Student: The target is an Rrf2 family transcriptional regulator from the Patescibacteria group: MSSLFRVSRRCHDGLVFLGLLAERYGSGAFLTVPQAASSSLSGAGYLEQIVGPLREAGMVEARRGPGGGYRLTRDPRTITIGEIVRLLEGPTALVECQAREGCPQKRGCGSRKMWNTLQGRINETLGTMTLAEIA

The starting binder is a nanobody, numbered sequentially along its chain: QVQLVESGGGLVQAGGSLRLSCAASGSISGFNIMGWYRQAPGKQRELVAAITRNGVASYADSVKGRFTISRDNAKNTVYLQMNSLKPGDTAVYYCNLNQLPGRRLYSYWGQGTQVTVSS

This is the structural model for those sequences.
Amino acid sequence: MSSLFRVSRRCHDGLVFLGLLAERYGSGAFLTVPQAASSSLSGAGYLEQIVGPLREAGMVEARRGPGGGYRLTRDPRTITIGEIVRLLEGPTALVECQAREGCPQKRGCGSRKMWNTLQGRINETLGTMTLAEIA
Amino acid sequence: QVQLVESGGGLVQAGGSLRLSCAASGSISGFNIMGWYRQAPGKQRELVAAITRNGVASYADSVKGRFTISRDNAKNTVYLQMNSLKPGDTAVYYCNLNQLPGRRLYSYWGQGTQVTVSS
Repeated sequence: MSSLFRVSRRCHDGLVFLGLLAERYGSGAFLTVPQAASSSLSGAGYLEQIVGPLREAGMVEARRGPGGGYRLTRDPRTITIGEIVRLLEGPTALVECQAREGCPQKRGCGSRKMWNTLQGRINETLGTMTLAEIA
Repeated sequence: QVQLVESGGGLVQAGGSLRLSCAASGSISGFNIMGWYRQAPGKQRELVAAITRNGVASYADSVKGRFTISRDNAKNTVYLQMNSLKPGDTAVYYCNLNQLPGRRLYSYWGQGTQVTVSS
């Protein structure tokens, strides 16, 4: 099976993690560190690689100590999948010439406009999906 | 860098309607979502409705079927049509814009507009 798009394991596991937080949002409860670790199928170190960018962006808050853990800072109905993907994958590109490192097909690349347009439509679609819809 | 100005609040009898408007100005990125929150005296601020840039709306259960959110991207304006108003809808209504222009989320709020529903 071929995939037109490939998301990282980090992005996939990040979406799973955020879904667990979204389930608890209305209660105000924190997802505890043991709960997060067992649900992510990964150790605490890997969990921090997922949570770090989300916390730095202000999407997730962490509290130390008993009864602490992680929770969302905003209602999942106001968090788009596009935001999550951008935070976990960084800027996305369909082909290398859209990436910040430059175009492998030098000058005269007529397809660059098409890929830029398609990337824009994909970003629009991701911006219409919310975390509440997939939780 | 983003300013939000609400209008359209006021006093209305139960069963009536109001339409709130919120105009956004400043640096607005493509990753944004606009919405309305409300805060009644002595209560926590709560989400009423949110709408993505492409028009996908979400609502609090308490207002579904009665309120409609919409936006006009050319004017950077969001609207809340409030029908079948109840005294329990009495609150200050705040416009909100959340955006991710880089890797940090920013949240902007209007000054609020009072909605009072008399019984």

Tutor: All structures and outcomes here are computed predictions, with no binding measurements behind them.

Student: Do the binder mutations S58->Q and G102->E weaken or strengthen its predicted grip?

Tutor: They weaken it greatly. S58 in CDR2 rests against the target's R77, and G102 in CDR3 grazes the target's R86. The variant has no reliable placement on the target. Both small residues grow, so crowding is possible, but neither mutation can be singled out. The starting design remains the parent sequence.

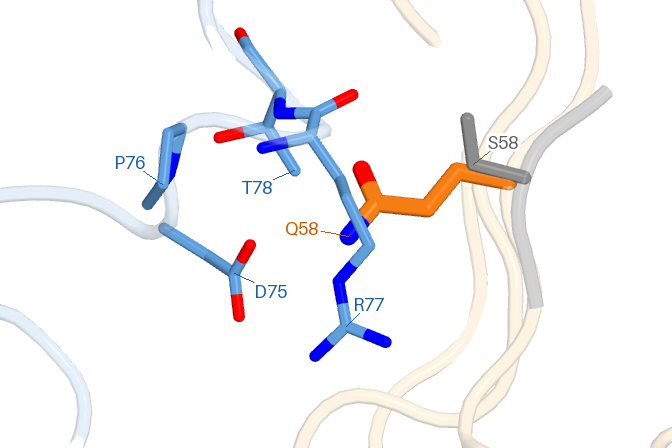
S58->Q overlaid on the parent's pose near the target's R77 and T78, with the old side chain gray, the new one orange and target residues blue. In every panel, a dashed line is a polar contact in that particular model; the description keeps to bonds found in a majority of the models.

Student: Suppose I order the F31->H, V56->K variant. Is it expected to bind better or worse?

Tutor: Better, and it becomes the parent sequence. In CDR1, F31 lies against the target's G82 and R86, while H31 keeps only R86. In CDR2, K56 meets the target's T128 as valine does. The binder's N98 also gains a hydrogen bond to the target's R74. More polar side chains may suit this surface, though the credit belongs to the pair.

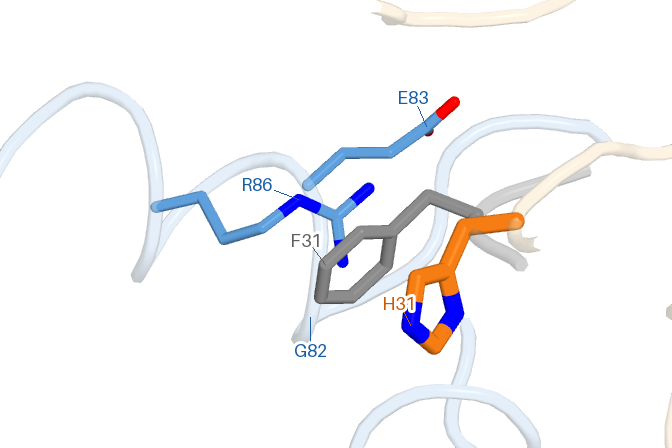
F31->H beside the target's G82, E83 and R86.

Student: What is the predicted effect of T52->S with L100->R?

Tutor: Negative, strongly so. T52 in CDR2 only brushes the target's T80, G127 and T128, but L100 in CDR3 nestles against its E83 and L87. The variant finds no dependable pose. I suspect that a charged arginine is a poor substitute for leucine beside the nonpolar L87. The parent sequence stays.

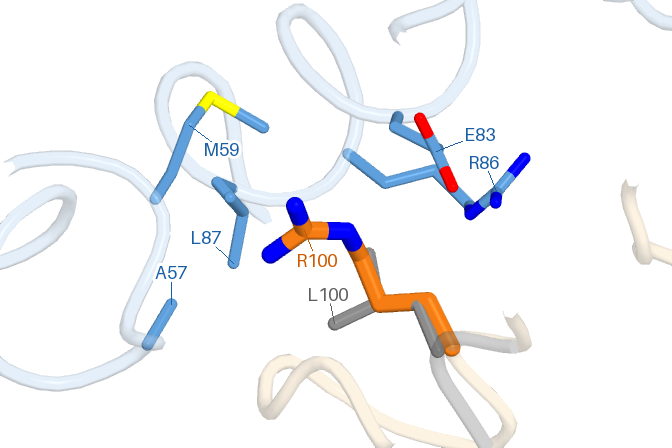
L100->R overlaid on the parent's pose near the target's E83, R86 and L87.

Student: What would you anticipate from I33->T and P101->R?

Tutor: An improvement in predicted binding, so both are carried forward. I33 in CDR1 leans on the target's T78. Threonine keeps that contact and adds a hydrogen bond to the T78 backbone, plausibly because it combines a branched shape with a hydroxyl. The binder's H31 shifts from the target's R86 to G82 and E83. Position 101 in CDR3 makes no lasting contact either way, so its contribution is unclear.

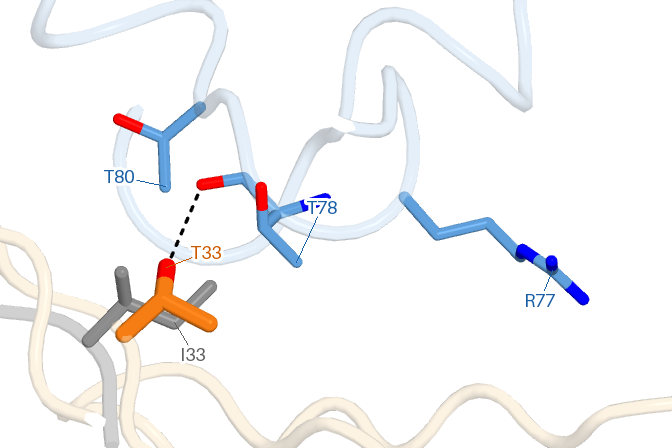
I33->T beside the target's R77, T78 and T80.

Student: Do T52->G and L105->F loosen or tighten the modelled grip?

Tutor: They loosen it severely, and both are dropped. In the current parent sequence, T52 touches the target's T80 and hydrogen-bonds to its G127 backbone. L105 in CDR3 pairs backbone to backbone with the target's A57 and lies against M59 and R74. The variant has no trustworthy pose. Glycine removes a side chain that makes contact, and phenylalanine may be too bulky.

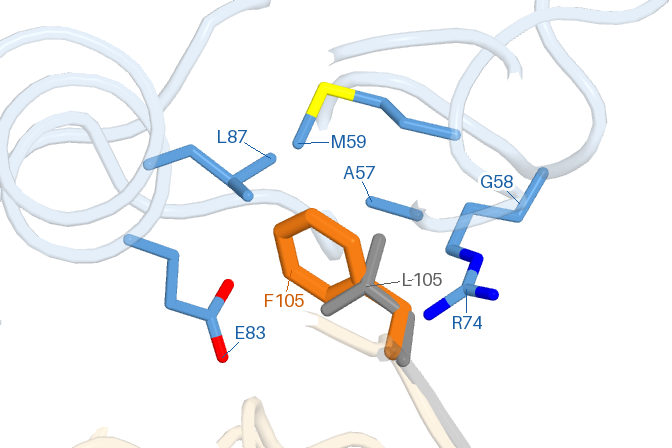
L105->F near the target's A57, M59 and R74.

Student: Would a T33->K, R103->I variant be predicted to bind better or worse?

Tutor: Much worse, so the parent sequence stands. T33 holds the target's T78, while R103 in CDR3 skims its P53, E56, A57 and L87. No convincing complex emerges. Lysine probably cannot reproduce threonine's short-range hydrogen bond, and isoleucine removes a positive charge near the acidic E56.

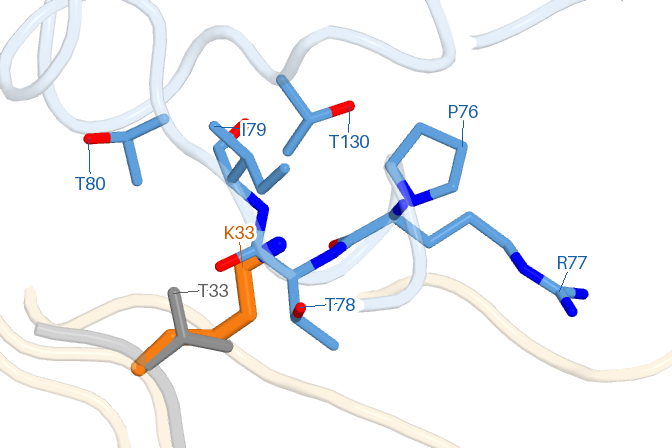
T33->K overlaid on the parent's pose near the target's R77, T78 and T80.

Student: What is the computed effect of K56->V with L100->G?

Tutor: Sharply negative, and neither is kept. By now K56 touches the target's T128 and forms a salt bridge with its E133, while L100 covers E83, R86 and L87. The variant cannot be placed reliably. Valine gives up the charge pair, but the starting design docks with valine there, which makes the missing leucine my stronger suspect.

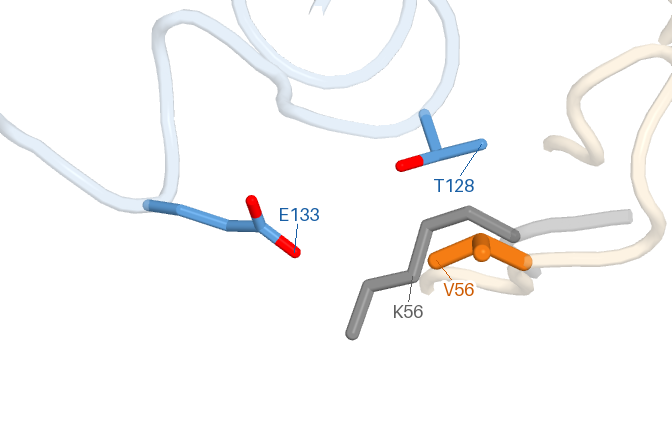
K56->V beside the target's T128 and E133.

Student: What outcome do you expect for A50->L and L105->N?

Tutor: A steep predicted decline, leaving the parent sequence unchanged. A50 in CDR2 lightly meets the target's R77 and T78, and L105 lies along its A57, M59 and R74. The variant's position is uncertain. Leucine may not fit where alanine sits, and asparagine may replace the contacts of L105 poorly.

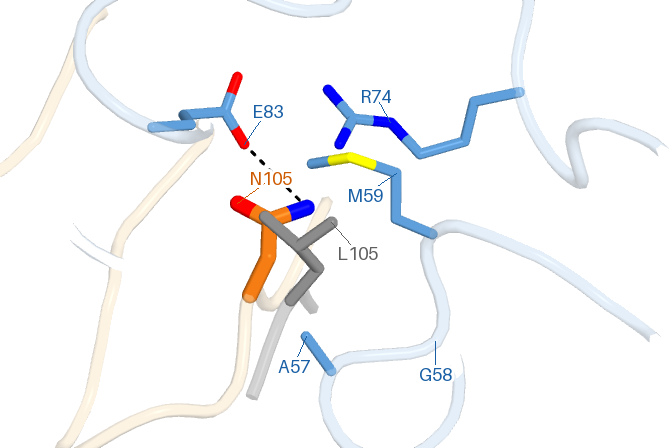
L105->N near the target's A57, M59 and R74.

Student: Do T33->S and N98->D strengthen or weaken the predicted hold?

Tutor: They weaken it, so neither is adopted. N98 in CDR3 touches and hydrogen-bonds to the target's R74, and D98 makes a salt bridge there. But S33 loses threonine's bond to the target's T78 backbone and only grazes R74 and T78. The binder's H31 moves from G82 and E83 to bond with R86, and its N54 leaves T128, though its R103 gains a bond to the L87 backbone. An attractive new charge pair does not guarantee a better interface.

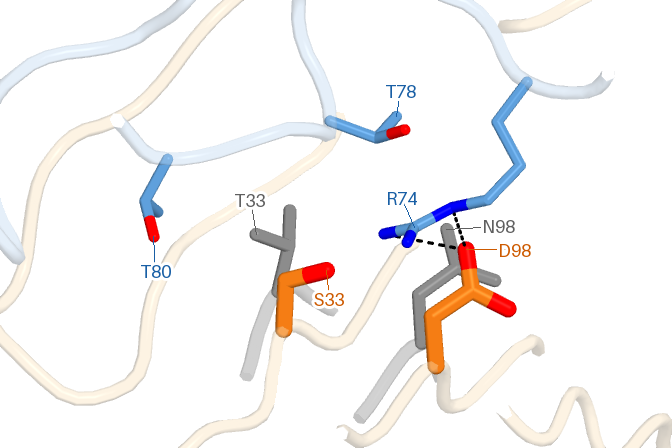
N98->D and T33->S near the target's R74, T78 and T80.

Student: If I order K56->R with S58->Y, should I expect better or worse binding?

Tutor: Worse, by the prediction, so keep the parent sequence. R56 preserves lysine's contact with the target's T128 and its salt bridge to E133. Y58 meets the target's R77 as serine does, but the binder's Y59 loses its backbone hydrogen bond to R77. The larger ring may nudge that stretch of backbone out of position.

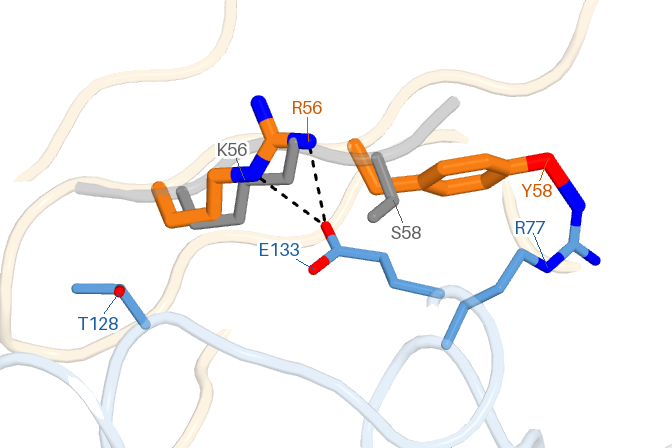
K56->R and S58->Y beside the target's R77, T128 and E133.

Student: Briefly, what do N98->E and L105->K do to modelled binding?

Tutor: The effect is very negative, and both are discarded. In the parent sequence, N98 and L105 each touch the target's R74, but the variant settles into no clear pose. Lysine would bring a positive charge near that arginine, and glutamate may be too long to bond as asparagine does.

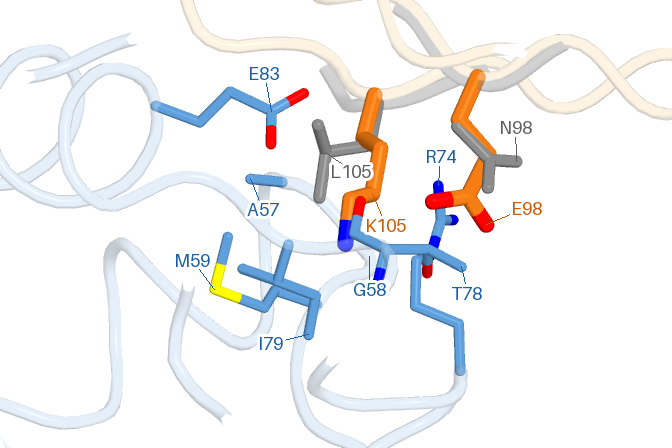
L105->K and N98->E overlaid on the parent's pose near the target's A57, M59 and R74.

Student: What would you anticipate for L100->N with Y106->R?

Tutor: A large decline in predicted binding, so the parent sequence stays. L100 lies across the target's E83, R86 and L87, whereas N100 merely brushes R86. In CDR3, Y106 grazes the target's R74, and R106 makes no stable contact. The binder's H31 also leaves G82 and E83, and its N98 loses the bond to R74. Asparagine is close to leucine in size, which suggests that nonpolar character matters at 100.

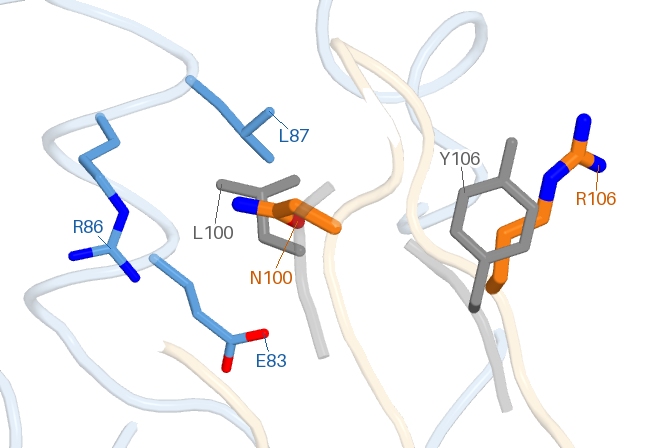
L100->N and Y106->R with the target's E83, R86 and L87.

Student: Is the computed grip weaker or stronger with T33->S and R104->N?

Tutor: Weaker, and neither is retained. This time S33 keeps the hydrogen bond to the target's T78 backbone but loses the snug contact, perhaps for lack of threonine's methyl. R104 in CDR3 bonds to the target's E56 backbone, while the shorter N104 only skims E56 and A57. The binder's H31 again trades G82 and E83 for R86.

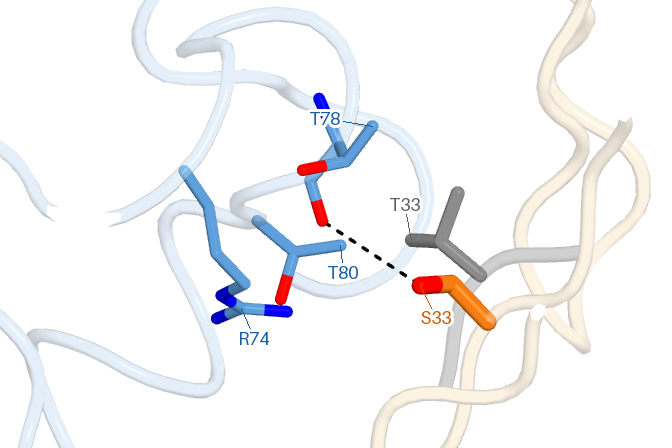
T33->S near the target's R74, T78 and T80.

Student: Is an A50->W, N98->H variant predicted to bind better or worse?

Tutor: Far worse, so the parent sequence holds. A50 sits close to the target's R77 and T78, and N98 bonds to its R74. The variant has no credible docking position. As with leucine at 50, I suspect too much bulk, although histidine could also disrupt the R74 bond.

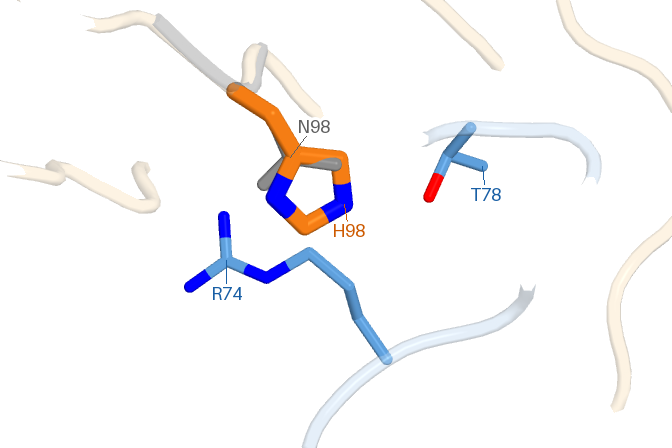
N98->H overlaid on the parent's pose near the target's R74 and T78.

Student: How do K56->Y and N98->Q affect predicted binding?

Tutor: Negatively, and they are set aside. Y56 lies against the target's T128, T130 and E133, with a hydrogen bond to E133 replacing the salt bridge. Q98 still touches the target's R74 but bonds to T78 instead. The binder's N54 gains a bond to the E124 backbone, yet its T33 loses the one to the T78 backbone, and H31 leaves G82 and E83. The new contacts apparently do not make up for those displaced.

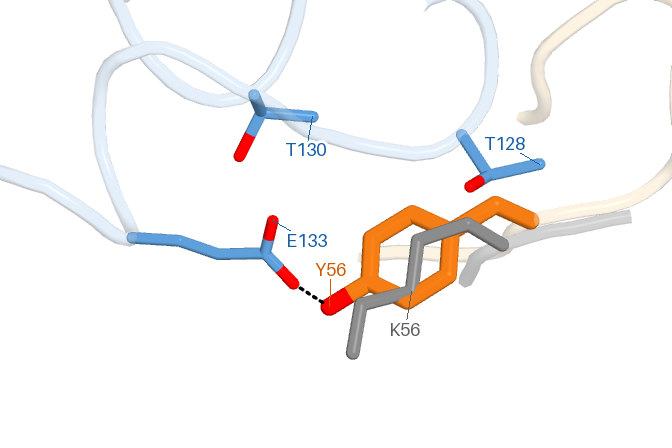
K56->Y beside the target's T128, T130 and E133.

Student: What outcome would you expect from L105->T and S107->D?

Tutor: A predicted improvement, giving a new parent sequence. T105 gives up leucine's contacts with the target's M59 and R74, but keeps the backbone pairing with A57 and adds a side-chain hydrogen bond to the A57 backbone. In CDR3, S107 grazes R74, while D107 has no persistent contact. The binder's R103 gains a salt bridge with the target's E56, and its N54 leaves T128. A short hydroxyl-bearing side chain seems to suit this exposed backbone, though D107 may contribute too.

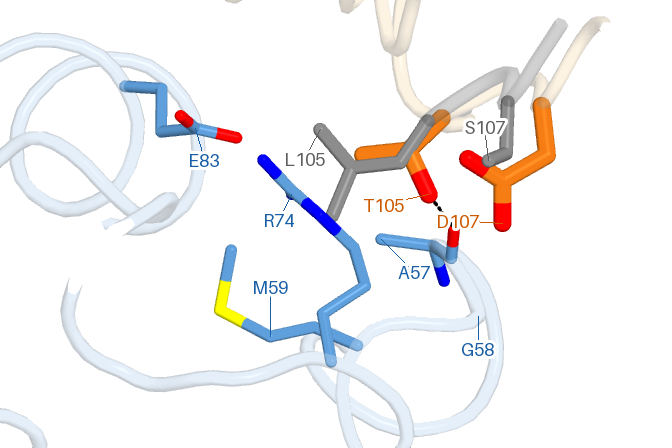
L105->T and S107->D with the target's A57, M59 and R74.

Student: Do S58->P and N98->P weaken or strengthen the modelled grip?

Tutor: They weaken it greatly, and are not kept. P58 still touches the target's R77 and P98 its R74, but proline cannot make asparagine's hydrogen bond. The binder's T33 loses its bond to the T78 backbone and its H31 leaves G82 and E83, although N54 regains T128. Proline's rigidity may distort the neighboring loops.

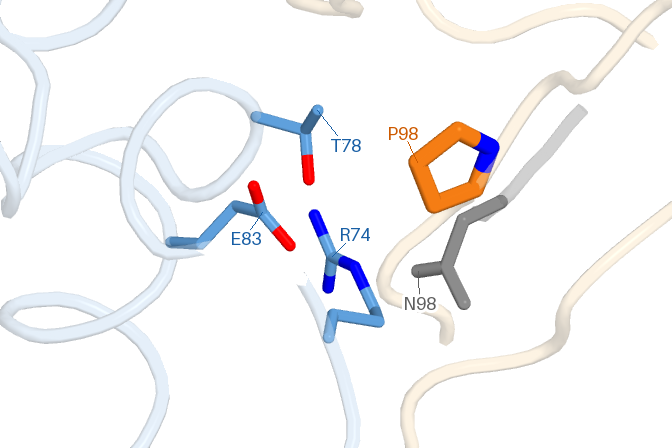
N98->P near the target's R74, T78 and E83.

Student: Which design comes out best overall?

Tutor: The one carrying F31->H, I33->T, V56->K, P101->R, L105->T and S107->D. It has a confidently modelled interface and is predicted to bind far better than the start: QVQLVESGGGLVQAGGSLRLSCAASGSISGHNTMGWYRQAPGKQRELVAAITRNGKASYADSVKGRFTISRDNAKNTVYLQMNSLKPGDTAVYYCNLNQLRGRRTYDYWGQGTQVTVSS

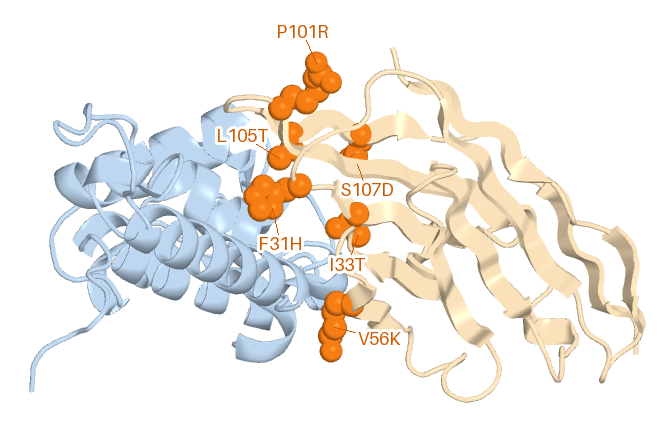
The whole final complex, with the target pale blue, the binder pale orange and side chains that differ from the start as orange spheres.

Student: What does this target want from a binder?

Tutor: Mutations come in pairs here, so individual preferences are inferences. The predictions favor short hydrogen-bonding side chains on the binder: threonines at 33, 52 and 105 for the target's T78, G127 and A57 backbones, and asparagine at 98 for its R74. They favor a nonpolar leucine at 100 against the target's E83, R86 and L87, histidine at 31 by G82 and E83, and the positive K56 and R103 opposite E133 and E56. The binder's framework L47 stays against the target's D75, R77 and T78, and its Y59 backbone bonds to R77.

The predictions argue against enlarging the binder's A50 or S58, trimming T33 or T52, replacing N98, putting phenylalanine, asparagine or lysine at 105, and swapping L100 for glycine or a polar residue.